The target is an Lrp/AsnC family transcriptional regulator from Archaea.

Target sequence: MPPFHWYLEGDRVVLNAYVLIKVASGHEKPVLSKLRELNNVDCADLVYGIYDIILKVSVKNVEELDDFVFGVIRQMEGVMETMTCICSGGEKDESS

Starting binder sequence: SSEELFEKFLEGARWFRSYARELLREAEEAEGNLSSQLIKDILSFAADFREFKRAAEKKLSEAQRRKLAQIFADVDADLEKLKELIAEAVRQ

A model of the two together, with the target as the first chain:
């Protein structure tokens, strides 16, 4: 982390995203445990449905999100599929 | 001034190169056992560097950017090595 930020324009905005993860049978708890140990993961839970795990992550931008999903999550043993949902950053009840 | 702005970018670029070398040394010394904190530090550094490069593209002339090109390439090369080390570590 640089000791300077003079080159940044405007307010820093945190990008929030949810990542849905499908894992191979038997990998649910090992993957969940690894995800919960990562410092940039806000929360992670086992879920029922098409996917097995949902996590929430906070990142600085889309490129950091891509690095995290492809460089960390998808590299874990047992991870089969991921789906990323980027939060709008606006009001949640904005209609259509 | 333009020259003062360039000198700040040059100083910053040198800081990024030095820190990238430090991160790479730490990751290599971990011999495949990267801590959660080191992984986070690497990802955060990569994001910070991309923002820094974007700022340089917006605020510096083409000639000024060429003077930073080798430093930026050095950092990007170290980041590629770090990415590979992260991938190896998390597969275990």
């Amino acid at each position: 982390m640089p000791p300077f930020h003079w080159y940044l324009e405007g307010d820093r905005v945190v990008l929030n995203a949810y990542v849905l993860i499908k894992v191979a049978s038997g990998h649910e708890k090992p993957v969940l445990s690894k995800l919960r140990e990562l410092n940039n993961v806000d929360c992670a839970d086992l879920v029922y449905g098409i996917y097995d795990i949902i996590l929430k992550v906070s990142v600085k931008n889309v490129e950091e999100l891509d690095d995290f999903v492809f460089g960390v999550i998808r590299q874990m043993e047992g991870v089969m599929e991921t789906m990323t949902c980027i939060c709008s950053g606006g009001e949640k009840d904005e209609s259509s | 001034s333009s020259e003062e702005l360039f000198e700040k970018f040059l100083e910053g670029a040198r800081w990024f190169r030095s820190y990238a070398r430090e991160l790479l040394r730490e990751a290599e010394e971990a011999e495949g056992n990267l801590s959660s904190q080191l992984i986070k530090d690497i990802l955060s550094f990569a994001a910070d560097f991309r923002e820094f490069k974007r700022a340089a593209e917006k605020k510096l002339s083409e000639a000024q950017r060429r003077k930073l090109a080798q430093i930026f390439a050095d950092v990007d090369a170290d980041l590629e090595k770090l990415k590979e080390l992260i991938a190896e570590a998390v597969r275990q």

Every structure and binding outcome described here is a computational prediction, not a measurement.

## Mutant 1: S36G

S36, in the binder's second helix, forms a hydrogen bond to the backbone of target E37. Replacing it with glycine gives a far better predicted binder. G36 only brushes target E37, L38 and N39, but binder I39 now rests against target L38. Removing the side chain may let the helix settle closer to this loop. This mutant becomes the parent sequence, the best design so far and the basis for further substitutions.

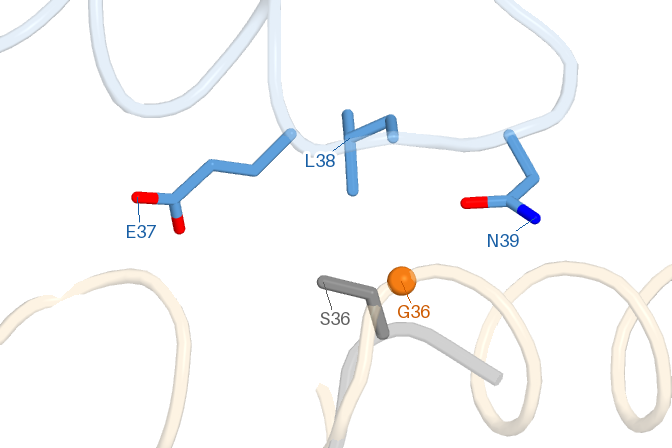
S36G beside target E37, L38 and N39, with the old side chain in gray, the new residue in orange and the target residues in blue. Here and below, any dashes link polar atoms that lie close in one sampled model; the text goes by what most predictions agree on, which may be fewer bonds.

## Mutant 2: W15R, I39W, F52M

In the parent sequence, W15 covers target M1 through F4, I39 meets target L38, and F52 lies against target F4, W6 and Y7. The mutant is a much poorer predicted binder and is set aside. It cannot be placed reliably on the target. Lost aromatic packing or crowding at position 39 could be responsible, but the effects cannot be separated.

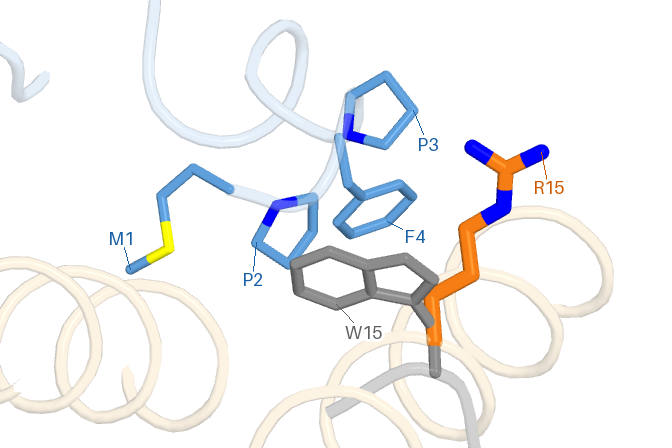
W15R with target M1, P2, P3 and F4.

## Mutant 3: D48W, V90D

Binder D48 touches target P2 and forms a salt bridge with target K60. V90, in helix 3, sits against target V72, Q75 and M76, and its backbone hydrogen-bonds to target K34. Substituting both yields a far poorer predicted binder with no dependable bound arrangement. Removing a charge pair and putting a carboxylate in a largely nonpolar site are both plausible causes. Neither substitution is kept.

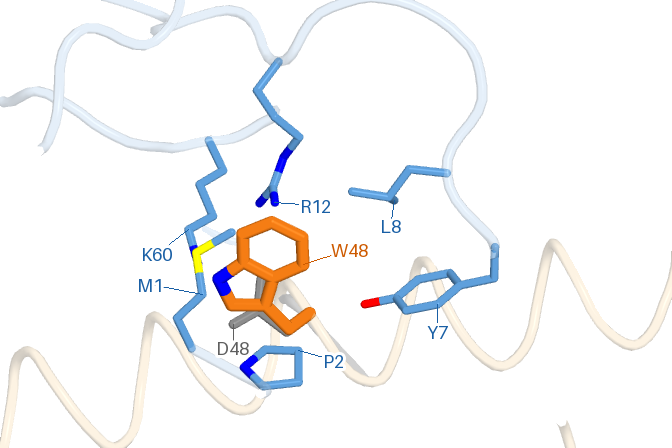
D48W, overlaid on the parent's pose, with target M1, P2, Y7, L8, R12 and K60.

## Mutant 4: F9V, K40S

Binder F9 contacts target W6 and Y7, while K40 lies along target N39 and N40. As a predicted binder, the mutant is comparable to the parent sequence, which is retained. V9 still reaches target W6, S40 hydrogen-bonds to the backbone of target N39, and binder E51 shifts from target L8 to Y7. These contacts may compensate for the smaller side chains.

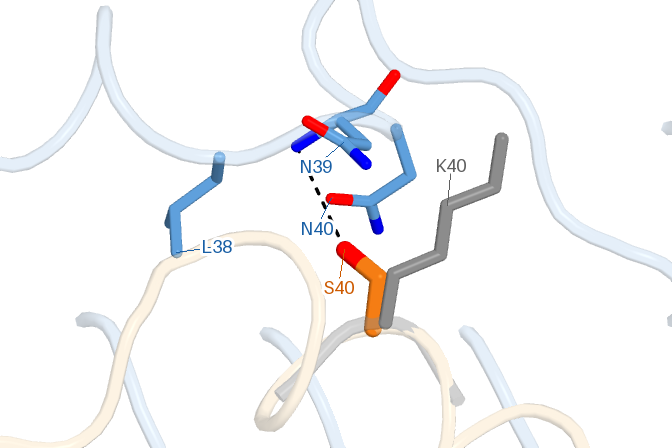
K40S beside target L38, N39 and N40.

## Mutant 5: Q37L

Binder Q37 rests against target N39 and hydrogen-bonds to it. Leucine here makes a poorer predicted binder and is not adopted. L37 has only a backbone hydrogen bond to target N39, and binder I39 and E51 lose their contacts with target L8 or L38: I39 with the latter, E51 with the former. A hydrophobic side chain probably suits this polar neighborhood less well.

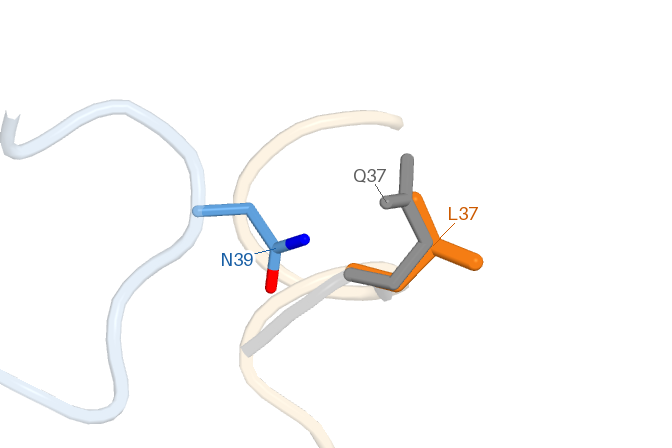
Q37L next to target N39.

## Mutant 6: E51D, F52L, K59R

Binder E51 touches target L8 and pairs with target R12, F52 contacts target F4, W6 and Y7, and K59 pairs with target E9. The combination is a poorer predicted binder, so the parent sequence stands. Both salt bridges disappear, and L52 reaches only target Y7. Binder F16 also leaves target P2 and F4, although binder D48 gains a backbone hydrogen bond to target Y7. Both the charge and packing losses may contribute.

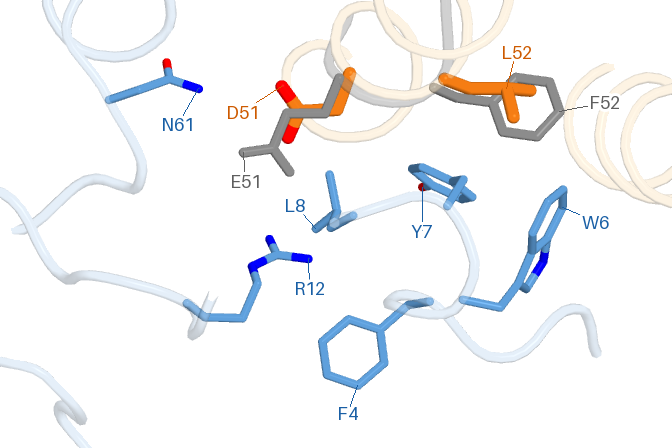
E51D and F52L among target F4, W6, Y7, L8, R12 and N61.

## Mutant 7: R50P, K58S

Binder R50 lies against target E63 and forms a salt bridge with target D67, while K58 forms one with target E9. The result is a far poorer predicted binder, which is discarded. P50 still touches target E63, but both salt bridges are gone and S58 has no persistent partner. Proline lacks a backbone amide hydrogen and may also disrupt helix 2, though its effect is not isolated.

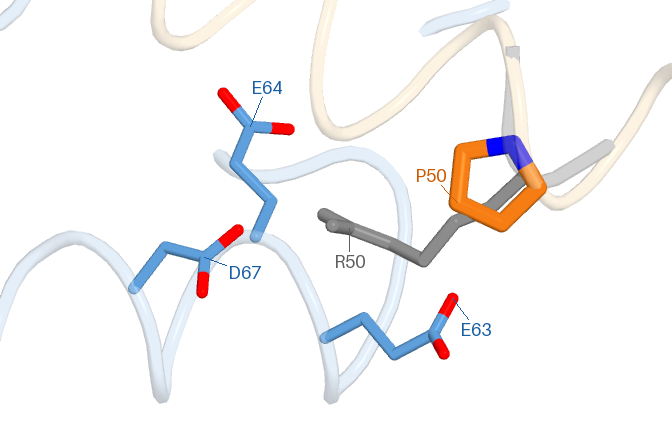
R50P with target E63, E64 and D67.

## Mutant 8: F52L, Q92W

Binder F52 sits among target F4, W6 and Y7, and the terminal Q92 makes a backbone hydrogen bond to target K34. This mutant is a much poorer predicted binder and is not carried forward. W92 leans on target K34 without that bond. As in mutant 6, L52 keeps only target Y7 and binder F16 loses target P2 and F4. The recurrence suggests that leucine cannot support this aromatic cluster, although F52L is not tested alone.

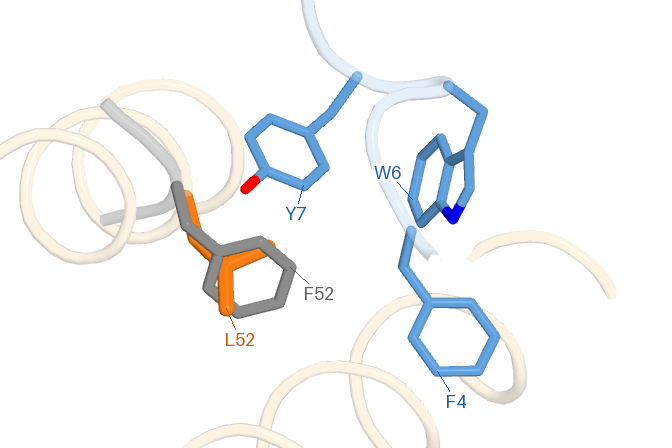
F52L facing target F4, W6 and Y7.

## Mutant 9: A55H

The methyl group of binder A55 lies against target Y7. With histidine, the design is a far poorer predicted binder, and alanine stays. H55 touches target Y7 and hydrogen-bonds to its backbone, but binder F9 loses that tyrosine, and binder F16 and D48 lose target P2. The larger ring likely displaces the target's N-terminal segment, at a cost the new bond does not repay.

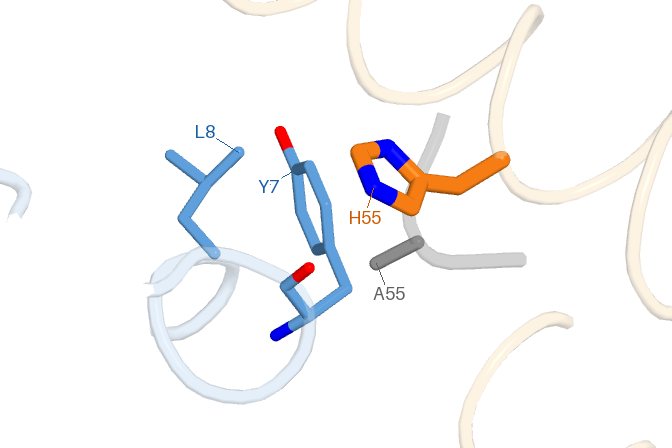
A55H beside target Y7 and L8.

## Mutant 10: D48K

This substitution reverses the charge of binder D48, which touches target P2 and pairs with target K60. A far poorer predicted binder results, and the parent sequence is unchanged. No reliable complex emerges, so new contacts cannot be assigned. Lysine would replace attraction to target K60 with repulsion. Together with mutant 3, this suggests that the acid at position 48 matters.

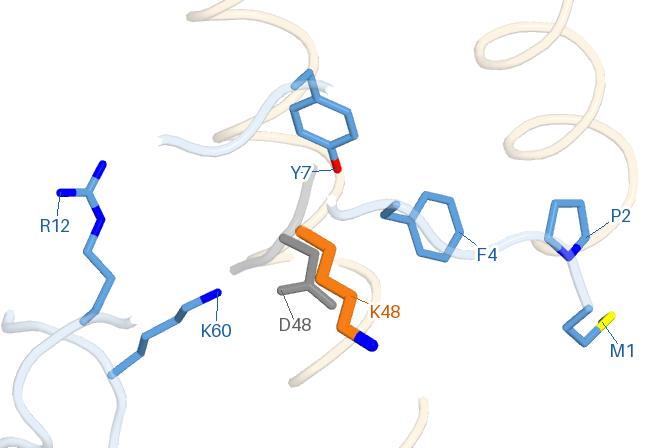
D48K with target M1, P2, F4, Y7, R12 and K60.

## Mutant 11: K8Q, S44D, R50Y

Binder K8 contacts target W6, S44 hydrogen-bonds to target K60, and R50 touches target E63 while pairing with target D67. The mutant is a better predicted binder and becomes the parent sequence. Q8 keeps the contact with target W6, and Y50 rests on target E63 and hydrogen-bonds to target D67. D44 lies against target K60 and makes a backbone hydrogen bond to target E64, despite their like charges. Binder L43 shifts from target D67 to E64. Extra negative charge near target K60 may help, but no single substitution can be credited.

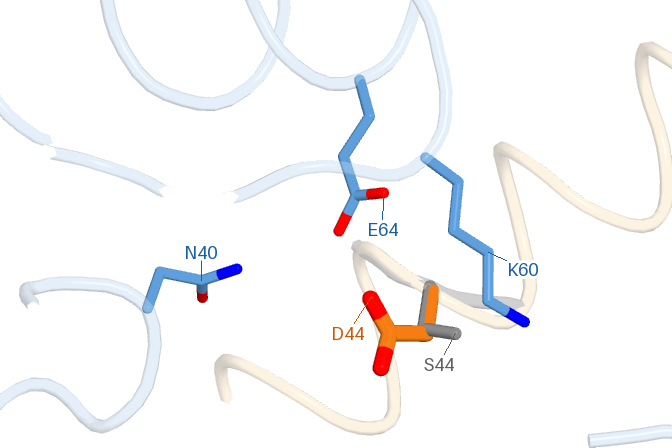
S44D among target N40, K60 and E64.

## Mutant 12: K59R

Binder K59 forms a salt bridge with target E9. Arginine preserves the charge yet gives a poorer predicted binder, so lysine is retained. R59 loses the bridge and only grazes target W6 and Y7. Binder W15 also loses target P3, and binder F16 and D48 lose target P2. Side-chain shape appears to matter here, and this substitution may account for some of the decline in mutant 6.

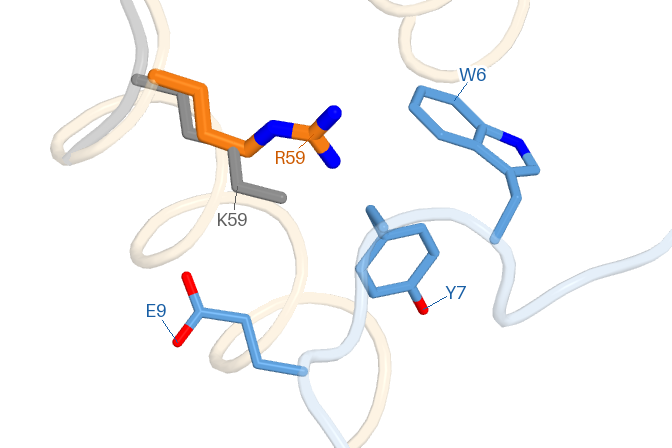
K59R near target W6, Y7 and E9.

## Mutant 13: F45T, L82A

Neither binder F45 in helix 2 nor L82 in helix 3 contacts the target consistently. Shrinking both produces a better predicted binder, which is the new parent sequence. T45 just reaches target M1, and A82 still has no stable partner. Binder K83 gains contact with target D67, while binder Y50 loses its hydrogen bond to that residue and binder A47 leaves target K60. The helices may repack, but the contacts do not clearly explain the gain.

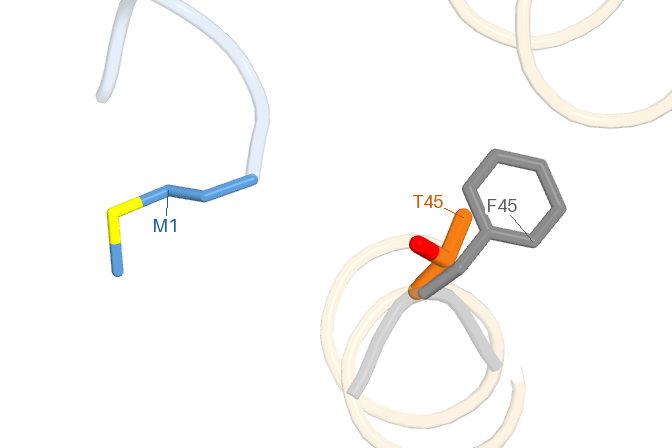
F45T beside target M1.

## Mutant 14: L5F

Binder L5, in helix 1, makes only glancing contact with target W6. The phenylalanine mutant is a poorer predicted binder and is dropped. F5 forms no lasting contact with the target, so the added ring apparently does not join the aromatic cluster. So small a change in contacts leaves the decline largely unexplained.

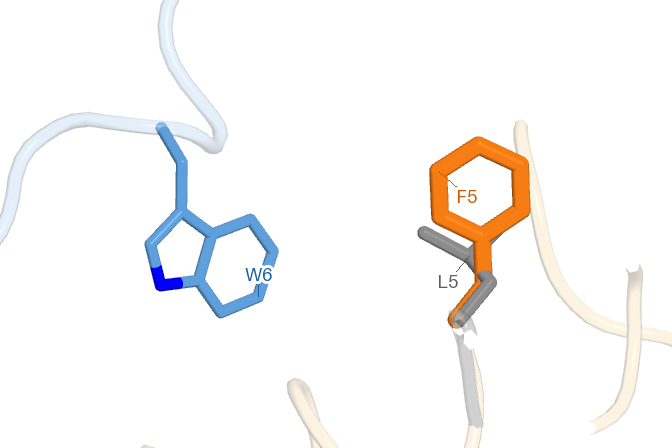
L5F near target W6.

## Mutant 15: G12I, W15F, R91H

Binder G12 lightly contacts target F4, W15 spans target M1 through F4, and R91 lies along target Q75 and hydrogen-bonds to it. Together the substitutions make a far poorer predicted binder with no trustworthy placement, and none is kept. Isoleucine may crowd target F4, phenylalanine offers less surface than tryptophan, and histidine may fall short of target Q75. Their individual effects are unknown.

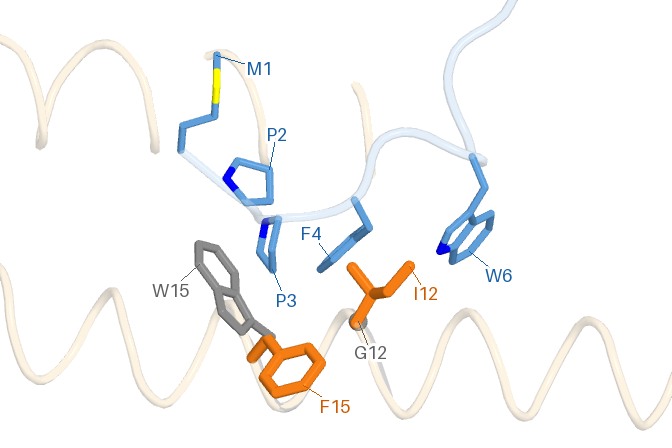
W15F and G12I, overlaid on the parent's pose, with target M1, P2, P3, F4 and W6.

## Mutant 16: Q37K

In the parent sequence, Q37 hydrogen-bonds to target N39. Lysine gives an essentially equivalent predicted binder, and glutamine is retained. K37 only skims target N39. Binder Y50 gains a hydrogen bond to target E63, while binder E51 comes close to that like charge. Read alongside Q37L, this suggests that polarity at position 37 matters more than the particular hydrogen bond.

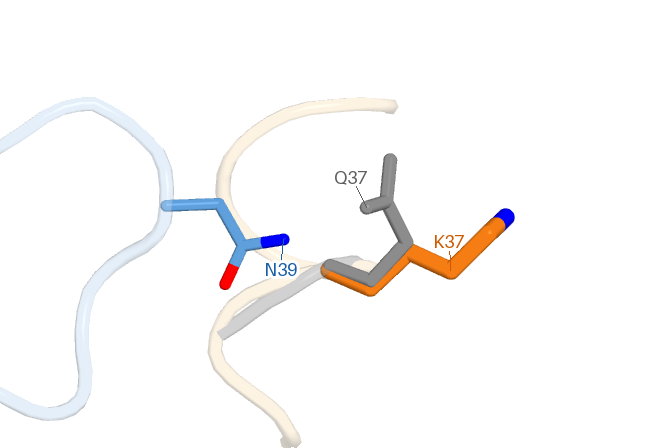
Q37K next to target N39.

## Final design and target preferences

The best design is mutant 13, which carries K8Q, S36G, S44D, F45T, R50Y and L82A. It is a far better predicted binder than the starting sequence, and its interface is modelled with confidence.

Final binder sequence: SSEELFEQFLEGARWFRSYARELLREAEEAEGNLSGQLIKDILDTAADFYEFKRAAEKKLSEAQRRKLAQIFADVDADLEKAKELIAEAVRQ

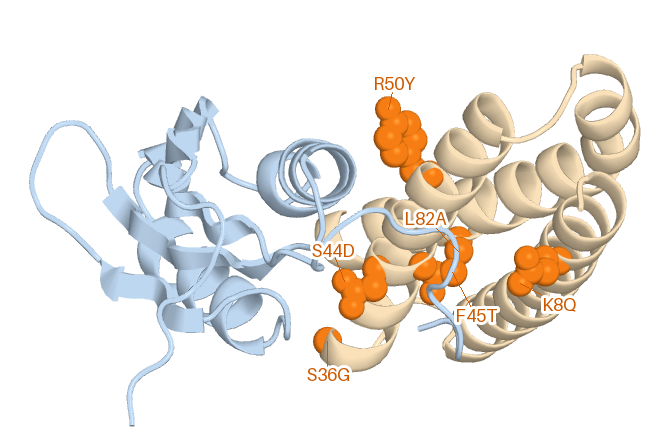
The final complex, with the target in pale blue, the binder in pale orange and the side chains that differ from the start as orange spheres.

The predictions favor a binder that holds the target's N-terminal segment, M1 through Y7, with the aromatic side chains W15, F16 and F52. They also favor an acid at binder position 48 facing target K60, and lysine at 59, which can pair with target E9. Small residues are preferred where helix 2 meets target loops: glycine at 36, the clearest single gain, and alanine at 55. In helix 3, nonpolar V90 rests on target V72, Q75 and M76, while R91 hydrogen-bonds to target Q75 and K83 pairs with target D67.

Binder position 37 accepts glutamine or lysine, and positions 9 and 40 jointly tolerate smaller residues. Binder Q8, D44, Y50, T45 and A82 are supported only in their tested combinations. Single substitutions argue against a positive charge at 48, bulk at 55, arginine at 59, leucine at 37 and phenylalanine at 5. With less certainty, because the substitutions come in groups, the predictions also disfavor replacing W15 or F52, placing a charge at 90 and introducing proline into helix 2.